# Antibody substitutions at a helix and sheet of interleukin-8

The target, sheep interleukin-8, poses a mixed chemical problem. Where its C-terminal helix lies against its beta sheet, hydrophobic side chains sit among lysines, glutamines and acidic residues. An antibody Fv must cover this surface without stranding polar groups away from water or a partner.

Target sequence: AVLSRMSTELRCQCIKTHSTPFHPKFIKELRVIESGPHCENSEIIVKLTNGKEVCLDPKEKWVQKVVQAFLKRAEKQDP

Starting Fv: VH: QVQLVQSGAEVKKPGASVKVSCKASGYNATRRIHHWVRQAPGQGLEWMGYIFMKVSYIKYNEKFRGKATMTSDTSASTAYMELSSLRSDDTAVYYCARRGKEGDGLDYWGQGTTVTVSS VL: DIVMTQSPSTLSASVGDRVTITCKASQDISDELAWYQQKPGKAPKLLISDATTLQSGVPSRFSGSGSGTEFTLTISSLQPDDFATYFCQQYYDDPLTFGQGTKLEIK

Backbone model:
């Protein structure tokens, strides 16, 4: 069914979000998928230094801080 | 020298759209975070969101999600903000501003773009 | 949302006066607060970041203090150029929010 219990897991790219805070130094890449017809929430997907990709909940305070730290690091890097 | 130059004033009818530009010069704009802030006549300042061109990261104030769309043209060192489905209460001066490196205060501001929506 | 409450809303003062403007946050924001000055028809100008750090080019008569929930902007000896509206702004948590402003008028 279109609106069954599968809606968040099948319509969004992130099935679940990583709940344990980690140091931003472990983030190699970060991308954002904006909300839209597929998913009502914005999705943050990070590629870690160990090669894994994890989803972060944009509403979590620790996620906001980790993203800010990553962005500040990116501001300081030269091309 | 650091400069943010915004597009000119706009007068629109309700239901229309407007796209405001913010051209940066004097620094590498792709490596800096740029915010959008609005100010309705006689009112305070209201944060709308920011964009970081280098990593294509956009953060919206949820109040403006769906109303505002932020984009950029990296090759032109220009940030854009489009406002859709304009209403009279969207009448405001819209500023772009650069985030500082020492603290997150907004250290340089564009001159502002007045958007007037008359019903 | 973190609410930033400034006081007073309007302040009348004379050249040479010591002026203090207060900004109160609805929750602990550490030191993640900026102060801006805005004159009519102009964009805001950043005065202070991180509650106490004076921006380059800002006169030393401006100072900021506080942490947590209460912050002050002090002008030690008011000059004619200082009559303007002042805003505090927190950047601790999204959405970023501004105080409603304090208009500093000549007495």
């Amino acid at each position: 069914a279109v609106l069954s219990r599968m809606s968040t897991e099948l319509r969004c790219q992130c099935i679940k979000t990583h709940s344990t805070p980690f140091h931003p130094k472990f983030i190699k890449e970060l991308r954002v998928i904006e909300s839209g017809p597929h998913c009502e929430n914005s999705e943050i997907i990070v590629k870690l230094t160990n090669g894994k990709e994890v989803c972060l909940d944009p509403k979590e305070k620790w996620v906001q801080k980790v993203v800010q730290a990553f962005l500040k690091r990116a501001e300081k890097q030269d091309p | 020298q650091v400069q943010l130059v915004q597009s000119g004033a706009e007068v629109k009818k309700p239901g229309a759209s407007v796209k405001v530009s913010c051209k940066a010069s004097g620094y590498n704009a792709t490596r800096r975070i740029h915010h959008w802030v609005r100010q309705a006549p006689g009112q305070g300042l209201e944060w709308m969101g920011y964009i970081f061109m280098k990593v294509s990261y956009i953060k919206y104030n949820e109040k403006f999600r769906g109303k505002a769309t932020m984009t950029s043209d990296t090759s032109a060192s220009t940030a854009y903000m489009e406002l859709s489905s304009l209403r009279s209460d969207d009448t405001a001066v819209y500023y772009c501003a650069r985030r500082g490196k020492e603290g997150d205060g907004l250290d340089y501001w564009g001159q502002g773009t007045t958007v007037t929506v008359s019903s | 949302d973190i609410v930033m409450t400034q006081s007073p809303s309007t302040l009348s003062a004379s050249v040479g006066d010591r002026v203090t403007i207060t900004c109160k946050a609805s929750q602990d924001i550490s030191d993640e607060l900026a102060w801006y000055q805005q004159k009519p028809g102009k964009a805001p100008k950043l005065l202070i970041s991180d509650a106490t750090t004076l921006q380059s080019g800002v006169p030393s008569r401006f100072s900021g203090s506080g942490s947590g929930t209460e912050f002050t902007l002090t002008i030690s000896s008011l000059q004619p150029d200082d009559f303007a509206t002042y805003f505090c702004q927190q950047y601790y948590d999204d959405p970023l929010t501004f105080g409603q402003g304090t208009k500093l008028e000549i007495k």

All structures and outcomes here are computed predictions, untested by experiment. Numbering is sequential along each chain. Each trial modifies the parent sequence, meaning the best design so far.

## Trial 1: heavy-chain Y57V and R99Q

Problem. Heavy-chain Tyr57 rests on target Leu30, Val32, Val67 and Leu71. Heavy-chain Arg99 pairs with target Glu75 and hydrogen-bonds to Gln68, close to the like charge of Lys72. Is predicted binding stronger or weaker with Y57V and R99Q?

Solution. Weaker, so the parent sequence stays. The variant has no reliable pose. Losing the broad ring, the salt bridge or both may be responsible.

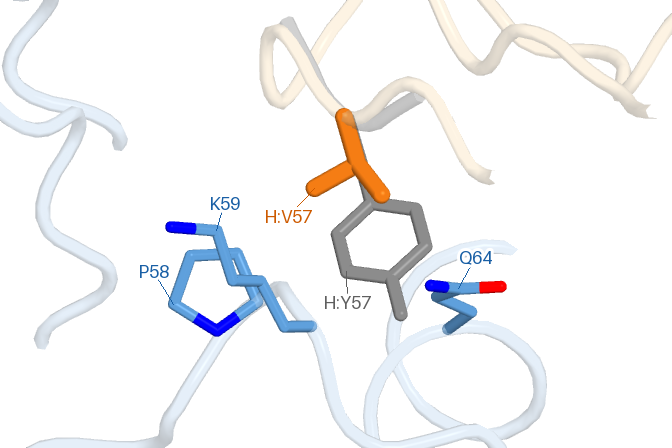
Heavy-chain Y57V, with the old binder overlaid on the new pose, shows the old side chain in gray, the new in orange, and target Pro58, Lys59 and Gln64 in blue. Only one of the repeated predictions is pictured each time, with dashes for its possible hydrogen bonds; the discussion ignores those that don't recur across predictions.

## Trial 2: heavy-chain F52R

Problem. Heavy-chain Phe52 lies against target Leu71, Ala74 and Glu75. Can F52R be regarded as beneficial for engaging the target?

Solution. No, it is predicted to be detrimental and is dropped. The new pose is uncertain, but a charged arginine probably makes a poor partner for the target's leucine.

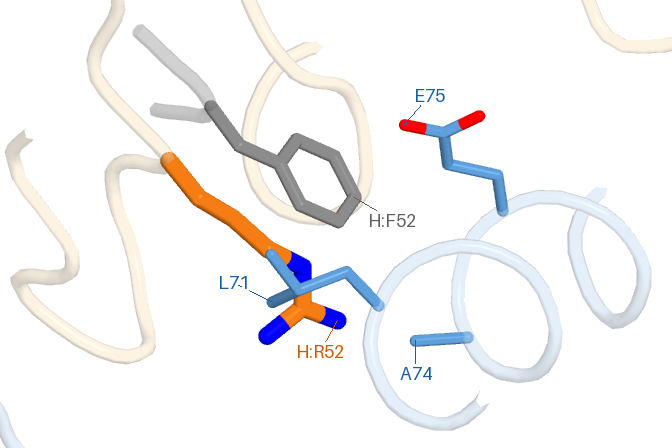
Heavy-chain F52R is shown with target Leu71, Ala74 and Glu75.

## Trial 3: heavy-chain F52M and I58A

Problem. Heavy-chain Phe52 covers the same helical patch, while Ile58 only grazes target Glu34. Are F52M and I58A worth making?

Solution. Probably not; binding is predicted to fall, and neither is kept. No dependable pose emerges. Flexible methionine may pack less well than a flat ring, although the alanine could also contribute.

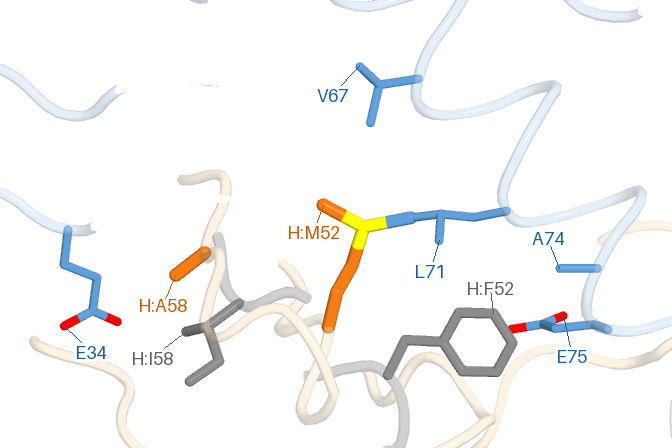
Heavy-chain F52M and I58A appear with target Glu34, Val67, Leu71, Ala74 and Glu75.

## Trial 4: heavy-chain D107A

Problem. Heavy-chain Asp107, in CDR-H3, has no stable target contact. Is the D107A variant worse at binding than the parent sequence?

Solution. No, it is predicted to be better and becomes the parent sequence. Ala107 also lacks steady contact, but the pose shifts. Heavy-chain Arg32 now meets target Glu75 and pairs with Asp78, and heavy-chain Val55 reaches target Leu30. Heavy-chain Tyr50 releases target Gln68 and Leu71, and heavy-chain Phe52 leaves target Ala74. The effect seems indirect, perhaps through loop shape.

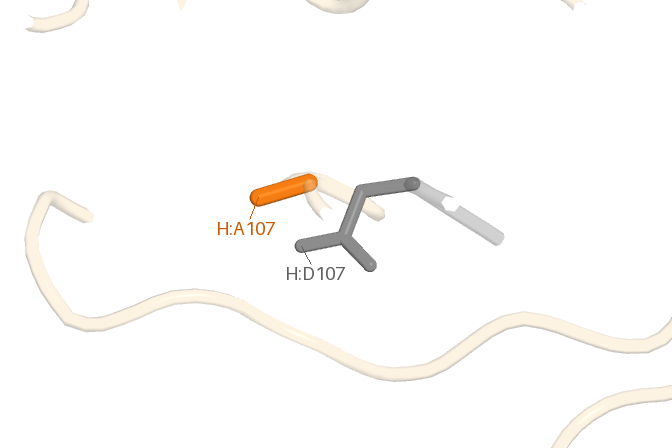
Heavy-chain D107A is shown with no target residue near enough to draw.

## Trial 5: heavy-chain R31S and I33F

Problem. In CDR-H1, Arg31 forms a salt bridge with target Asp78. Heavy-chain Ile33 touches target Leu71 and Glu75, with a backbone hydrogen bond to the latter. Do R31S and I33F make the Fv worse at binding the target?

Solution. No, modelled binding is better, and both carry forward. Ser31 touches target Asp78 without the salt bridge. Phe33 keeps the backbone bond and lies against target Leu71 and Lys72. Hydrogen bonds also form from heavy-chain Asn28 to target Asp78 and heavy-chain Tyr50 to target Gln68. The ring plausibly covers the helix better, though neither substitution is tested alone.

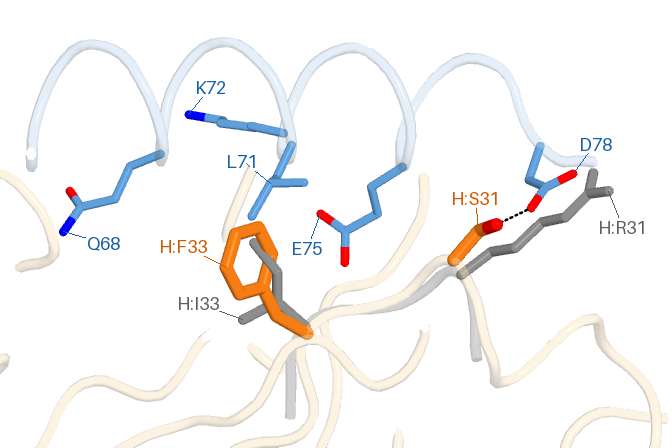
Heavy-chain I33F and R31S appear with target Gln68, Leu71, Lys72, Glu75 and Asp78.

## Trial 6: heavy-chain I58T and light-chain T53S

Problem. Heavy-chain Ile58 brushes target Glu34, and light-chain Thr53 has no lasting target contact. Are I58T and T53S good or bad for binding?

Solution. Neither, by prediction, so the parent sequence stands. Neither new residue steadily engages the target, and contacts elsewhere are both gained and lost. These positions appear peripheral.

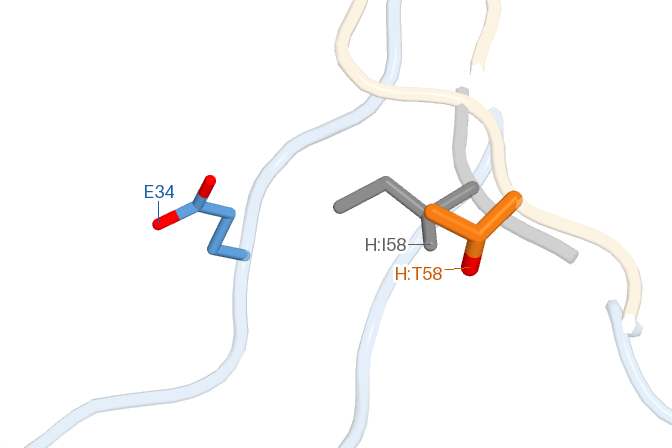
Heavy-chain I58T is shown with target Glu34.

## Trial 7: heavy-chain I58R and K59P

Problem. Heavy-chain Ile58 skims target Glu34, while heavy-chain Lys59 hydrogen-bonds to target Gln64. Which word fits predicted binding with I58R and K59P: stronger or weaker?

Solution. Neither; it is about equal, and the pair is set aside. Arg58 forms a salt bridge with target Glu34, but Pro59 loses the hydrogen bond, and heavy-chain Asn28 leaves target Asp78. Gains and losses may cancel.

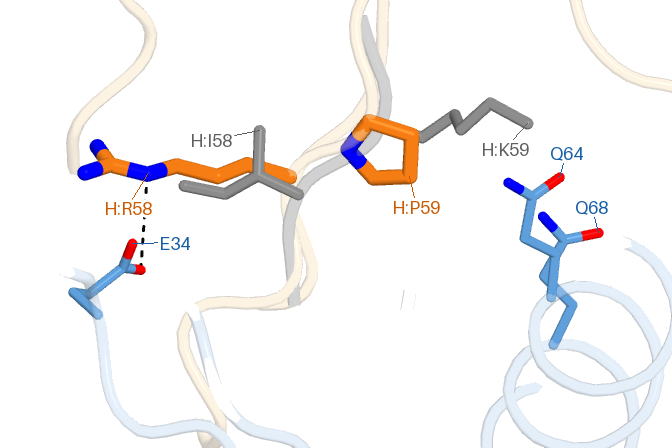
Heavy-chain I58R and K59P appear with target Glu34, Gln64 and Gln68.

## Trial 8: heavy-chain K101R and G103S

Problem. In CDR-H3, Lys101 and Gly103 make glancing contact with target Pro79 and Lys76, respectively. Can K101R and G103S be considered beneficial?

Solution. No, they are computed to be inconsequential and are not retained. Neither new side chain holds onto the target, so probably little is gained or surrendered.

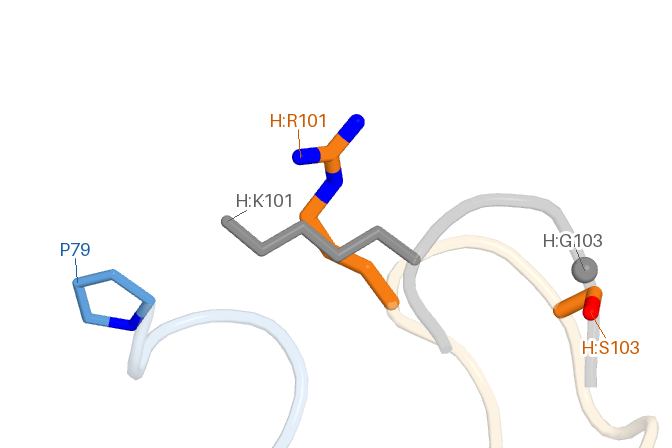
Heavy-chain K101R and G103S are shown with target Pro79.

## Trial 9: heavy-chain S56N and R99S

Problem. Heavy-chain Ser56 scarcely reaches target Val32 and Glu34, whereas heavy-chain Arg99 forms a salt bridge with target Glu75. Are S56N and R99S worthwhile?

Solution. Probably, yes. A gain in binding is predicted, and both enter the parent sequence. Asn56 hydrogen-bonds to target Glu34, while Ser99 only grazes target Glu75. Asparagine's longer reach may help, as might removing a bulky charge near the target's lysines. Their shares are unresolved, but the salt bridge seems dispensable here.

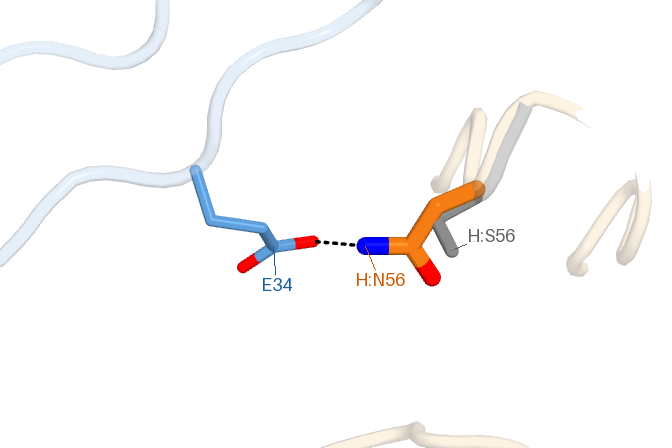
Heavy-chain S56N is shown with target Glu34.

## Trial 10: light-chain D93S

Problem. Light-chain Asp93, in CDR-L3, forms a salt bridge with target Lys61. Does the D93S variant bind worse than the parent sequence?

Solution. No, the predictions are comparable, and Asp93 stays. Ser93 has no persistent target contact. The bridge may barely repay the cost of displacing water, or new bonds from heavy-chain Arg32 and Ser99 to target Glu75 may compensate.

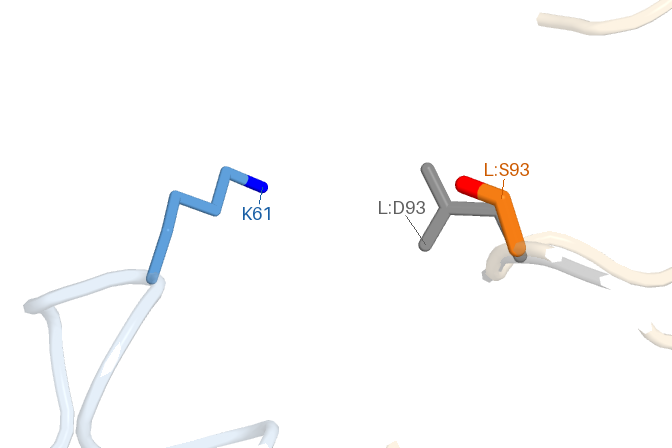
Light-chain D93S is shown with target Lys61.

## Trial 11: heavy-chain V55I

Problem. Heavy-chain Val55, in CDR-H2, nestles against target Leu30 and Leu71. Is the V55I variant worse at binding the target than the parent sequence?

Solution. Yes, it is predicted to be worse, so valine remains. Ile55 touches the same two leucines, so the contacts alone do not explain the loss. The extra carbon may crowd a snug fit between strand and helix.

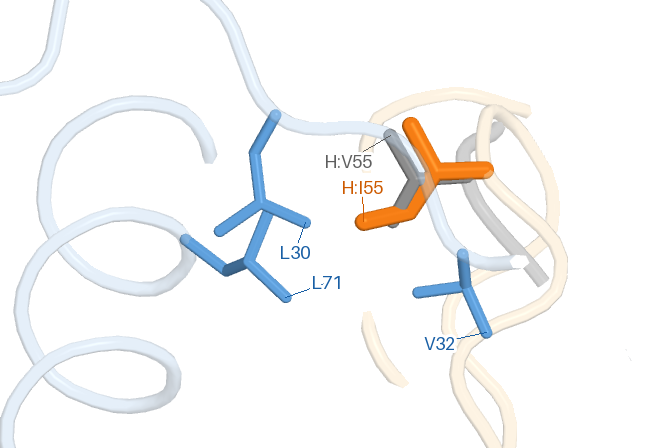
Heavy-chain V55I appears with target Leu30, Val32 and Leu71.

## Trial 12: heavy-chain F52Y and light-chain D94E

Problem. Heavy-chain Phe52 rests on target Leu71, and light-chain Asp94 lightly touches target Lys61 and Gln68. Good or bad for binding: F52Y with D94E?

Solution. Bad, by prediction, and both are discarded. Tyr52 still covers target Leu71 and adds a hydrogen bond to its backbone, while Glu94 bonds to target Gln68. These bonds may not repay the burial of polar groups, though either substitution could be responsible.

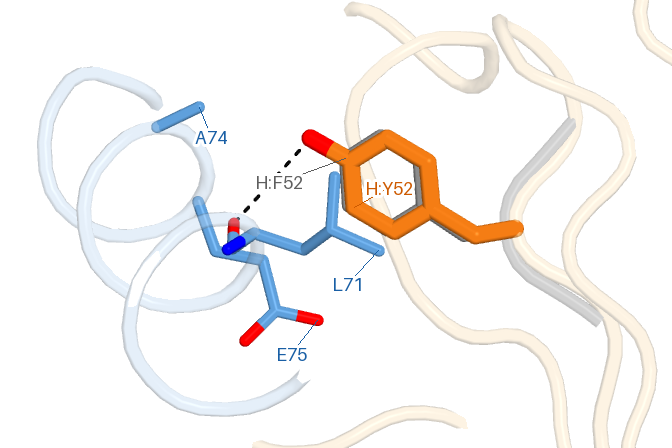
Heavy-chain F52Y appears with target Leu71, Ala74 and Glu75.

## Trial 13: heavy-chain G103H and A107D

Problem. Neither Gly103 nor Ala107 in CDR-H3 now touches the target consistently. Is expected binding stronger or weaker with G103H and A107D?

Solution. Neither; it is about equal, leaving the parent sequence unchanged. His103 brushes target Lys72, Asp107 makes no steady contact, and light-chain Asp93 loses its bridge to target Lys61. Restoring the aspartate has no evident net cost, so histidine may offset it, or alanine's earlier advantage may depend on the surrounding sequence.

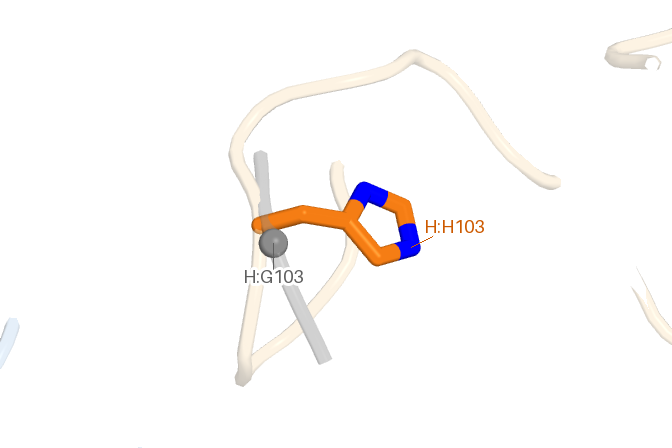
Heavy-chain G103H is shown with no target residue within drawing range.

## Trial 14: light-chain E32K and Y92D

Problem. Light-chain Glu32, in CDR-L1, and Tyr92, in CDR-L3, both lack steady target contacts. Can E32K and Y92D be regarded as beneficial?

Solution. Yes, a benefit is predicted, and both are kept. Lys32 finds no stable target partner, Asp92 just reaches target Lys65, and heavy-chain Phe33 adds contact with target Gln68. Moving negative charge toward the helix's lysines may help, but such sparse contacts leave the cause unsettled.

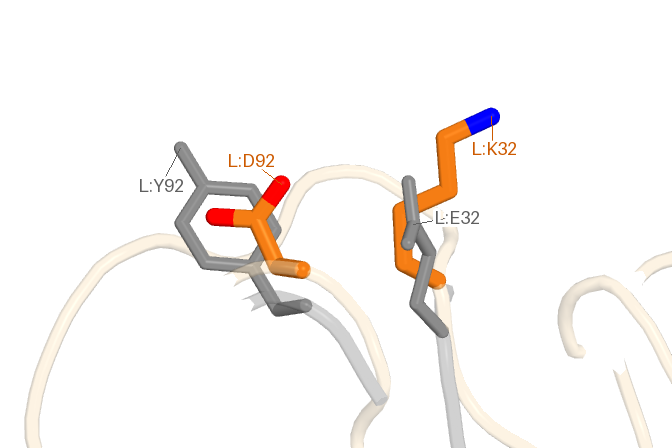
Light-chain Y92D and E32K are shown with no target residue close enough to draw.

## The resulting design

The best design overall comes from trial 14 and is predicted to bind far better than the start. It carries heavy-chain R31S, I33F, S56N, R99S and D107A, with light-chain E32K and Y92D.

Its sequence: VH: QVQLVQSGAEVKKPGASVKVSCKASGYNATSRFHHWVRQAPGQGLEWMGYIFMKVNYIKYNEKFRGKATMTSDTSASTAYMELSSLRSDDTAVYYCARSGKEGDGLAYWGQGTTVTVSS VL: DIVMTQSPSTLSASVGDRVTITCKASQDISDKLAWYQQKPGKAPKLLISDATTLQSGVPSRFSGSGSGTEFTLTISSLQPDDFATYFCQQYDDDPLTFGQGTKLEIK

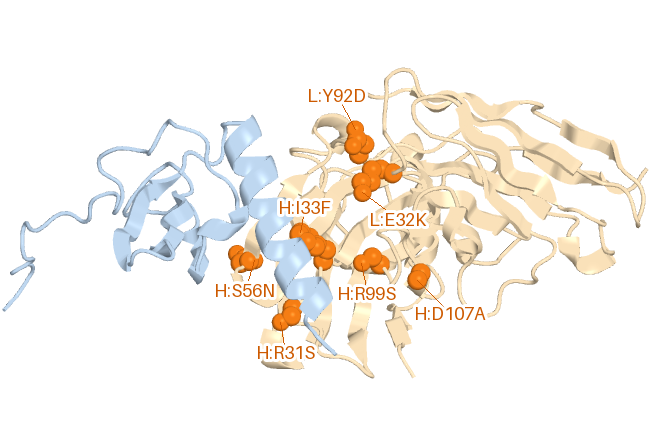
The whole final complex shows the target in pale blue, the binder in pale orange, and side chains that differ from the start as orange spheres.

## What this target wants from a binder

The predictions favor a closely fitted hydrophobic core around target Leu71, formed by aromatic heavy-chain Phe33, Phe52 and Tyr57 and compact Val55. Around it, heavy-chain Tyr50, Asn56 and Lys59 offer hydrogen bonds to target Gln68, Glu34 and Gln64, respectively.

Acidic groups face the helix's lysines: heavy-chain Asp104 pairs with target Lys72, and light-chain Asp93 with target Lys61 and Lys65. Individual salt bridges are nevertheless a poor guide, since variants can add or lose one without a net predicted effect.

The predictions argue most directly against arginine at heavy-chain position 52 and isoleucine at 55. Methionine or tyrosine at 52 and valine at 57 also look unfavorable, though each appears only alongside another substitution. Overall, they favor preserving these three CDR-H2 side chains while varying the surrounding loops.